Designing a minibinder for an integrase SAM-like N-terminal domain

The target was an integrase SAM-like N-terminal domain-containing protein from Fodinibius, possibly a single domain of it: MGKSVLLSKIRTEIRRKEMSYYTEQTYIGWITRFIYYHNLEHPNNMGEQEVVEFLNYLVTDRDVPDFIQNQAQEAIQFLYRHVIGKPLSSLKGLIKGHTSHDYQSRSSNRKQQITPS

The starting binder had 93 residues: KEKFSADEKAFLAFLASWLFMPDESDLEFAAKQLQEFAEESGKPVKDLLAAFKDVFPELDEDDLGDFLAKFKKALKEYAKKKKKKKKKKKKKA

The predicted pose of the binder on its target:
């Protein structure tokens, strides 16, 4: 199964779900990275273990923060749920990226809205 | 009102991922995506690049500056390739 056929399926499902153009580009980007990380192995032949390995790589090797790792996870879960049709179960052994220390501060600061006006 | 929608913030987060995984082929893809995002949103590319610090205060300022320099270079290279492709098409016509 070729990469271009898979990408076409992904775009079709995103558009069928009425997701934005920006979500489409983001998901394609993360799914492409996931596939390249596993030497172009087709997602049908991968599962929870391969997903956890990639998501952990983002944290342990690349030091991404949690909001970036979460986005990668969301994109890959979309792939398996809606394109492959084999929703992922629990991702055992997942190492989470660091959360922002200002998470509590951001929650209380939402009403203060920081705009340049 | 939010300066950026949830979708726009998610896309900017994806672009910020290149800070942590700098591959030049990935940066060219990201540069194409940012240019298309700017065209769709009606927001200038420079305003989008400036927004990273405001939207993601977690990003280190020195690392962000280095990322933006690399990203601007990738945008220039993307623009050059786009112009070359148009010239080749016209030559074959």
């Amino acid at each position: 199964m070729g990469k271009s056929v898979l990408l076409s399926k992904i775009r079709t499902e995103i558009r069928r779900k009425e997701m934005s153009y920006y979500t489409e580009q983001t998901y394609i980007g993360w799914i492409t990275r996931f596939i390249y990380y596993h030497n172009l192995e087709h997602p049908n032949n991968m599962g929870e273990q391969e997903v956890v390995e990639f998501l952990n790589y983002l944290v342990t090797d690349r030091d991404v923060p949690d909001f970036i790792q979460n986005q990668a996870q969301e994109a890959i879960q979309f792939l398996y749920r809606h394109v492959i049709g084999k929703p992922l179960s629990s991702l055992k052994g997942l190492i989470k990226g660091h959360t922002s220390h200002d998470y509590q501060s951001r929650s209380s600061n939402r009403k203060q809205q920081i705009t340049p006006s | 009102k939010e300066k950026f929608s949830a979708d726009e913030k998610a896309f900017l987060a994806f672009l910020a991922s290149w800070l942590f995984m700098p591959d030049e082929s990935d940066l060219e893809f990201a540069a194409k995506q940012l240019q298309e995002f700017a065209e769709e949103s009606g927001k200038p590319v420079k305003d989008l690049l400036a927004a990273f610090k405001d939207v993601f205060p977690e990003l280190d300022e020195d690392d962000l500056g280095d990322f933006l320099a690399k990203f601007k270079k990738a945008l220039k290279e993307y623009a050059k390739k786009k112009k070359k492709k148009k010239k080749k098409k016209k030559k074959k016509a």

The site was mostly helical, running from target S20 to R33 and from Y57 to Q71, with a rim near S100. The binder's first helix lay across it: D7 hydrogen-bonded to target S20 and T23, F11 met Y22, F14 covered T26, G29 and W30, and F20 rested on the D63 to P65 loop. Just past this helix, binder M21 reached target W30, R33, L58 and R62. All structures here were computed, and every effect comes from a model's assessment of the interface, not from measurement. Each mutant was built from and compared with the incumbent, the best design up to that point.

1. F14->Y + W18->A was predicted to boost binding, and became the incumbent. Binder Y14 kept the ring's packing against target T26, G29 and W30, though its backbone hydrogen bond to Q71 went. Binder W18 had leaned on target R33, which alanine only grazed. The large indole was evidently dispensable here, but the contacts did not explain the gain.

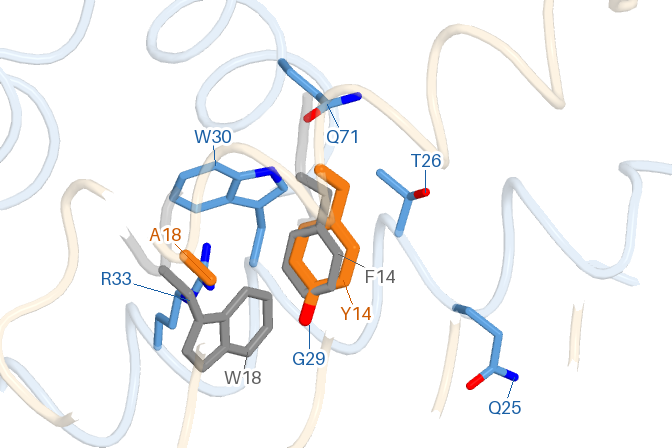
F14->Y, from F14->Y + W18->A, near target T26, G29, W30 and R33, with old side chains gray, new ones orange and target residues blue. These views use one predicted model apiece and draw its polar contacts as dashes; only those that persist from model to model count as bonds in the text.

2. F11->A was predicted to diminish binding. On the first helix, phenylalanine had spanned target Y22 and Q25; alanine reached only Y22, and binder E8 lost its own contact with that ring. A methyl group was probably too small to cover this patch.

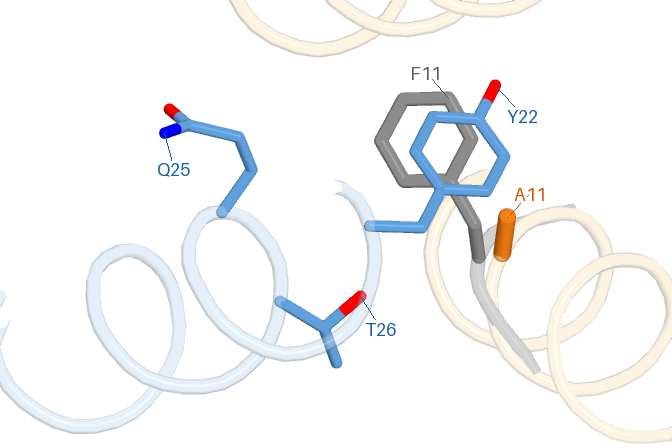
F11->A beside target Y22, Q25 and T26.

3. The calculation strongly disfavored D7->T + F11->V + D63->E. Threonine touched target Y22 but gave up the aspartate's hydrogen bonds to S20 and T23, while valine fell short of target Q25. Binder position 63 made no lasting contact in either form. The pose shifted, plausibly because the start of the helix had lost both a polar anchor and hydrophobic bulk.

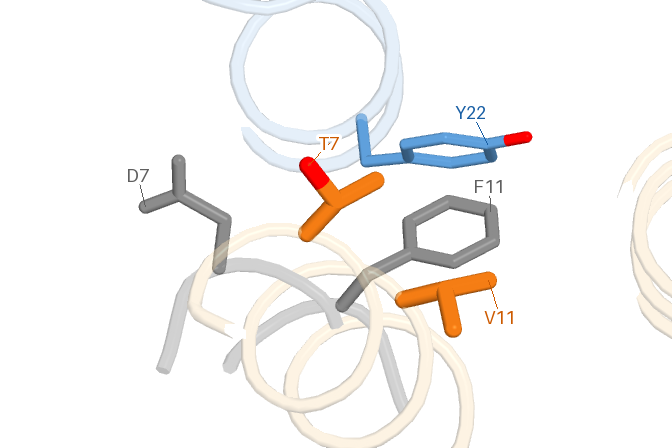
D7->T + F11->V near target Y22, with the old binder overlaid on the new pose.

4. F20->V + M21->Q + P22->A was predicted to be highly deleterious. Binder F20 had covered the target's D63 to P65 loop and I68, M21 had touched R33 and L58, and P22 had met R62. The mutant could not be placed reliably, so its contacts were unknown and no replacement could be singled out.

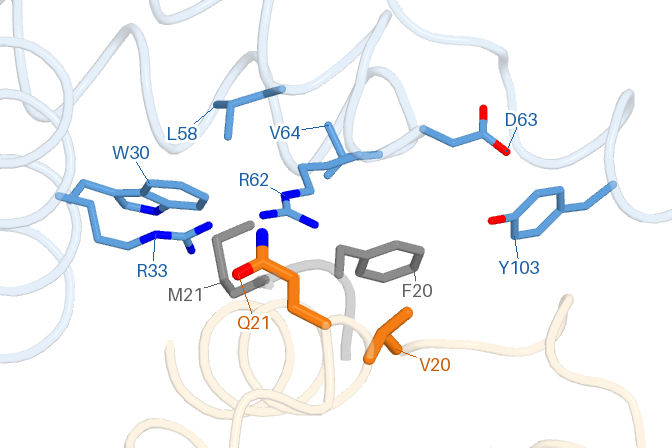
F20->V + M21->Q near target W30, R33, L58, R62 and V64.

5. With M21->Q alone, the binder was predicted to bind far more weakly. Glutamine left target R33 and L58 for R62, making a backbone hydrogen bond there. The pose moved, and a new salt bridge from binder D26 to target R62 did not compensate. Since glutamine and methionine are similar in length, the likely problem was a polar amide in a spot suited to nonpolar packing.

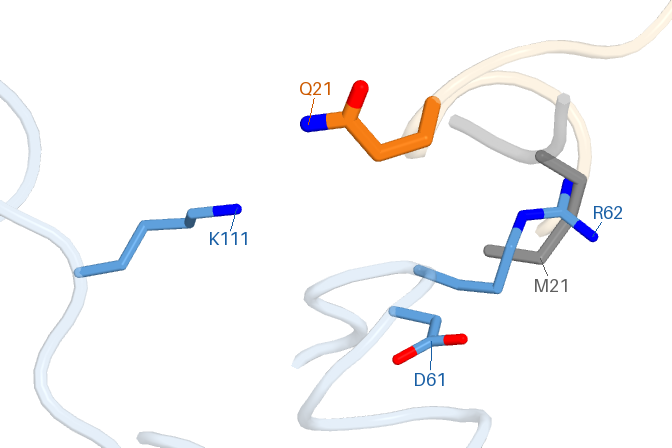
M21->Q near target D61 and R62, with the old binder overlaid on the new pose.

6. F11->L + M21->F + K87->V was favored by the calculation, and all three replacements were carried forward. Binder L11 added target T26 to its contacts with Y22 and Q25. Binder F21 kept target R33 and L58 and added Y57 and R62, a sensible setting for a ring, which can lie against arginines as well as hydrophobic neighbours. Binder position 87 stayed off the interface. Fuller packing at 11 and 21 probably helped, although their shares could not be separated.

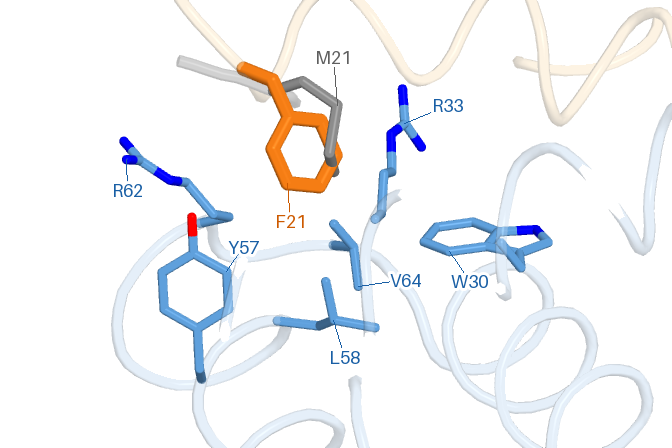
M21->F among target W30, R33, Y57, L58 and R62.

7. A13->T + F20->I + E40->S was predicted to diminish binding sharply. Threonine packed against target F67 and Q71, which alanine had merely brushed. However, isoleucine lost the phenylalanine's contacts with target D63 and P65, and serine, on the second helix, lost those of glutamate with target Y21 and Y22. Thinner coverage at both ends of the site may have outweighed the gain between them.

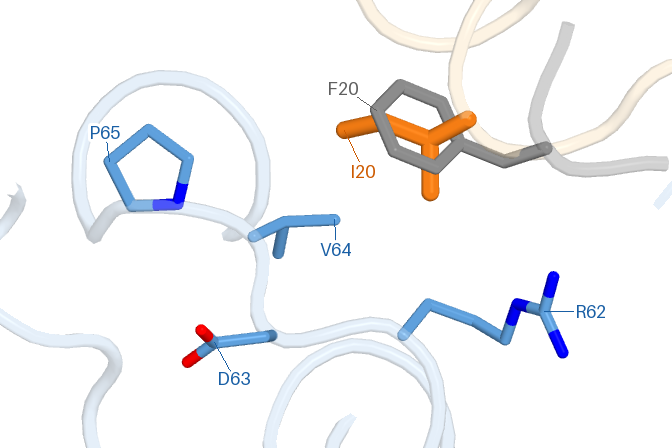
F20->I against target R62, D63, V64 and P65.

8. The mutant L11->W + F20->Y was predicted to bind more weakly. Tryptophan kept target Y22 and Q25 but missed T26. Tyrosine retained the loop contacts and added target I68, while binder F21 slipped from target Y57 and binder Y14 lost its hydrogen bond to the target G29 backbone. The larger rings may have disturbed the seating of the helix.

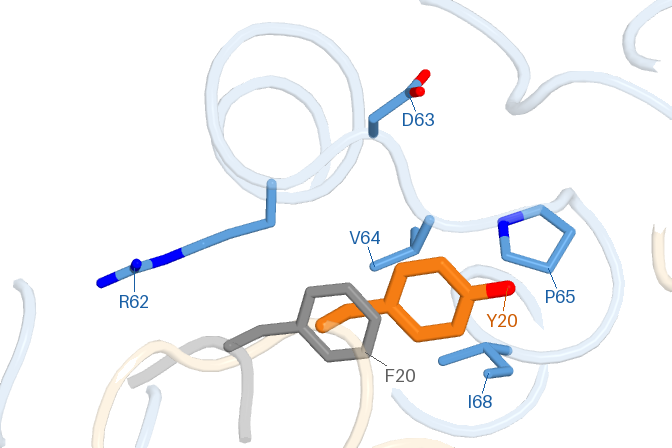
F20->Y beside target R62 to P65 and I68.

9. L11->F + E40->L was predicted to be deleterious. Restoring phenylalanine at binder position 11 again removed its contact with target T26, and leucine at 40 held target Y21 but not Y22. This was consistent with leucine fitting position 11 better than a ring, though the second replacement could also have been responsible.

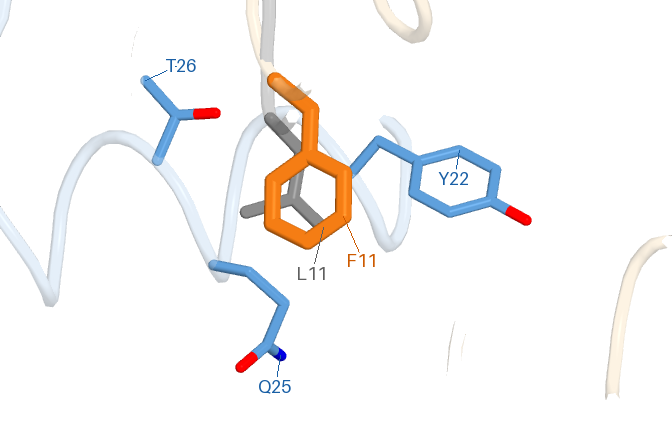
L11->F beside target Y22, Q25 and T26.

10. For A10->H, the prediction was a large loss of binding. Histidine kept the alanine's backbone hydrogen bond to target Q71, packed against T26 and Q71, and added hydrogen bonds to Q71 and E74. These contacts did not explain the loss. Possibly the ring crowded a place where the helix ran close to the target, or was costly to strip of water.

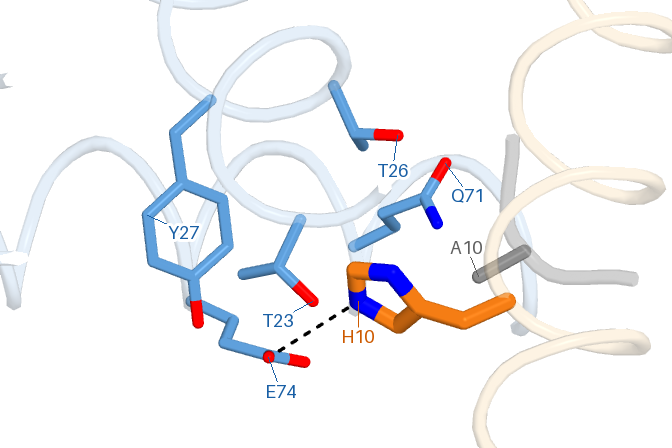
A10->H near target T26, Q71 and E74.

11. F4->Q + F20->Y + Q33->V was strongly disfavored by the calculation. Binder position 4 had no persistent contact before or after. Tyrosine again added target I68, and valine traded a hydrogen bond to the target Q25 backbone for packing on that residue. Meanwhile, binder E8 and L11 lost target Y22, suggesting that the start of the helix had loosened.

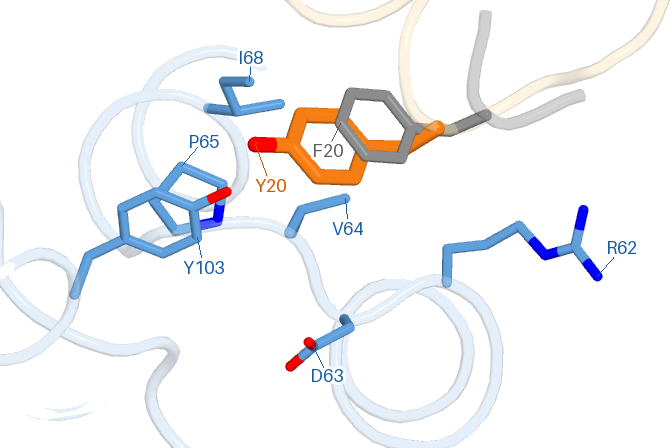
F20->Y near target R62 to P65, I68 and Y103.

12. F21->R was predicted to diminish binding. Arginine kept target R62 and hydrogen-bonded to the D61 backbone, but abandoned R33, Y57 and L58. A positive charge presumably sat poorly between two target arginines, and the new bond could not replace the ring's packing.

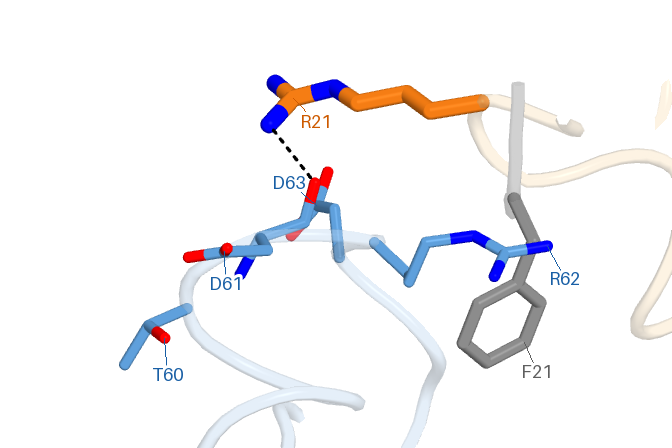
F21->R near target D61 and R62, with the old binder overlaid on the new pose.

13. Much weaker binding was predicted for E8->D + L11->P + E40->K. Both binder glutamates had touched the target, E8 at Y22 and E40 at Y21 and Y22, whereas neither replacement held a contact. Proline kept only target Y22, and the pose changed. Lacking a backbone NH, proline may also have distorted the first helix.

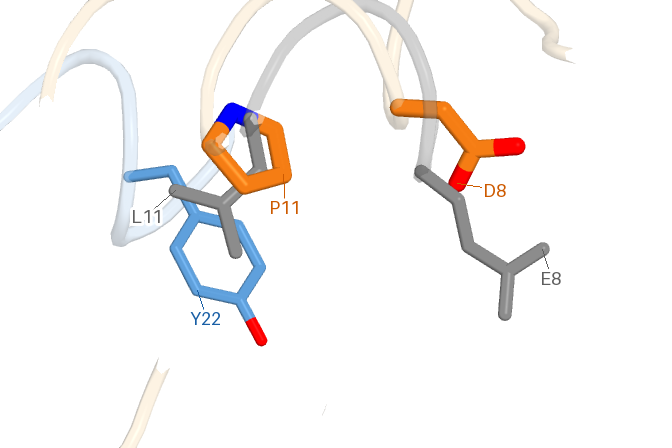
E8->D + L11->P near target Y22, with the old binder overlaid on the new pose.

14. Y14->A + L19->P was predicted to be severely deleterious, and the model found no dependable arrangement. Binder Y14 had lain over target G29, W30 and R33, exploiting the room above the glycine, while binder L19 had no regular partner. Losing the central ring, putting proline in the helix, or both could have been responsible.

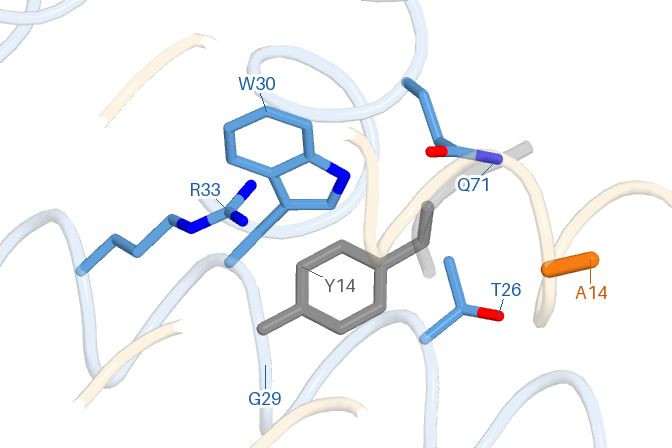
Y14->A near target G29, W30 and R33, with the mutant overlaid on the earlier pose.

15. The calculation disfavored E8->L + F21->E by a wide margin. Leucine lost the glutamate's contact with target Y22. Binder E21 formed a salt bridge with target R62 and contacted R33, but left Y57 and L58. The pose shifted and binder D7 let go of target S20. Even a complementary charge seemed a poor substitute for hydrophobic packing, though position 8 may have contributed.

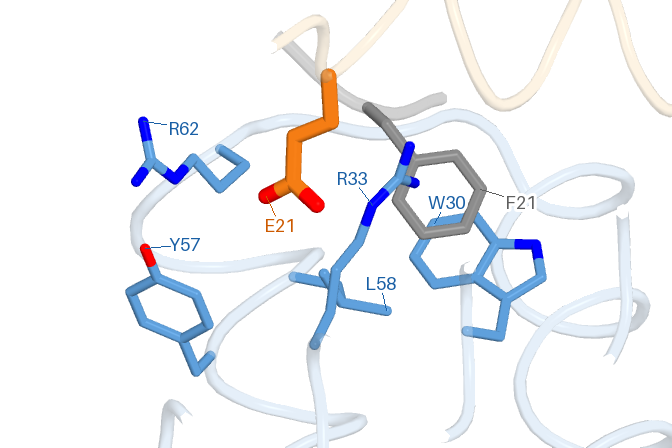
F21->E near target R33, Y57, L58 and R62, with the old binder overlaid on the new pose.

16. F20->H + S41->N was predicted to bind much more weakly. Histidine hydrogen-bonded to the backbone of target R62 and D63 but no longer packed on D63. Asparagine dropped the serine's contact with target Y22, which binder D7 and E8 also lost. The added bonds apparently could not offset the weakened hold on that tyrosine.

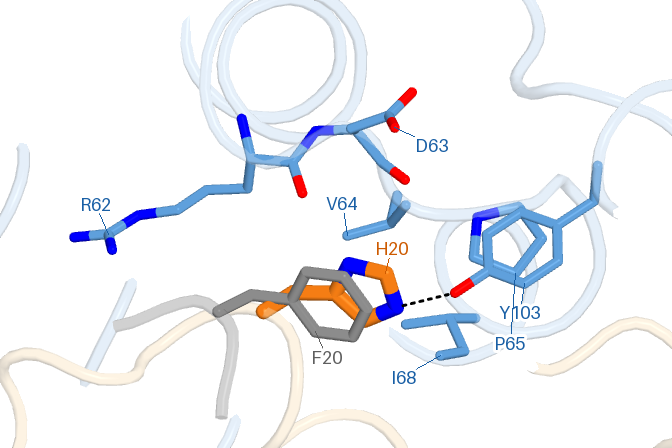
F20->H against target R62, D63, V64 and P65.

17. Q33->V on its own was predicted to be beneficial, giving a new incumbent. On the second helix, valine packed against target Q25 in place of the glutamine's hydrogen bond to its backbone. Binder E36 gained a hydrogen bond to target Y21, while binder Y14 lost its bond to G29. A compact nonpolar group may have let this helix settle better, and the result pointed to the other replacements as the trouble in mutant 11.

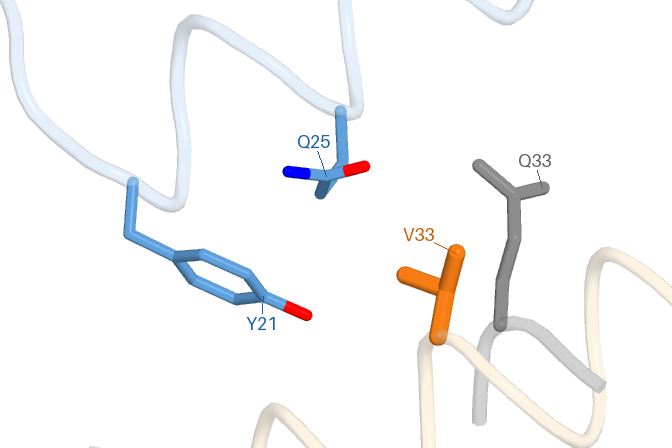
Q33->V beside target Y21 and Q25.

18. F20->Y + E36->H + K86->G was predicted to diminish binding greatly. Tyrosine once more added target I68, histidine reduced the glutamate's hydrogen bond with target Y21 to simple packing, and binder position 86 remained out of contact. Binder L11 lost target Q25 and T26. Every mutant with binder Y20 had fared worse, which cast suspicion on the hydroxyl, although it was never tested alone.

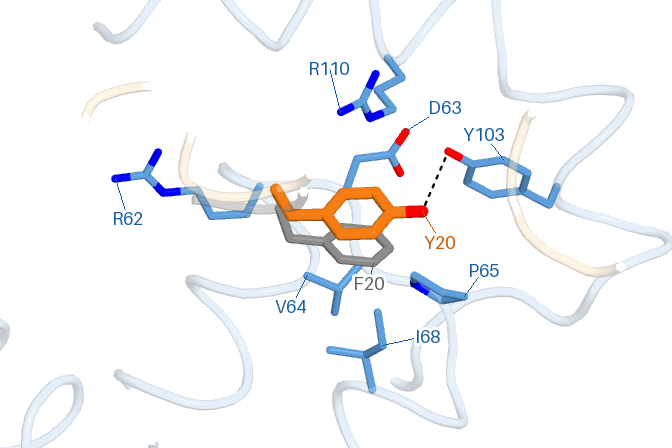
F20->Y near target R62 to P65 and I68, with the old binder overlaid on the new pose.

The best design was mutant 17, carrying F11->L + F14->Y + W18->A + M21->F + Q33->V + K87->V. It had a confidently modelled interface and was predicted to bind far more tightly than the start: KEKFSADEKALLAYLASALFFPDESDLEFAAKVLQEFAEESGKPVKDLLAAFKDVFPELDEDDLGDFLAKFKKALKEYAKKKKKKKVKKKKKA

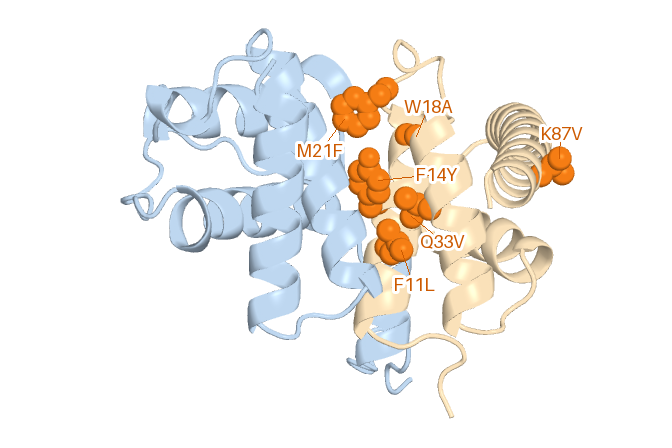
The final complex, with the target pale blue, the binder pale orange and side chains differing from the start as orange spheres.

For this target, the predictions favored a hydrophobic stripe along the binder's first helix and the loop after it: leucine at 11 against target Y22, Q25 and T26; tyrosine at 14 over G29, W30 and R33; phenylalanine at 20 on R62 to P65; and phenylalanine at 21 among W30, R33, Y57, L58 and R62. They also favored alanine at 10 and valine at 33. Binder D7, E8, E36 and E40 held target S20, Y21 and Y22, while binder F56 covered P65, F67 and I68.

The calculations disfavored polar or charged residues at binder position 21, alanine at 11 and histidine at 10. On less direct evidence, from combined replacements, they also argued against changing binder F20, trimming Y14, altering those acidic residues or putting proline in the first helix. Extra hydrogen bonds and salt bridges did not rescue predicted binding when this packing was lost.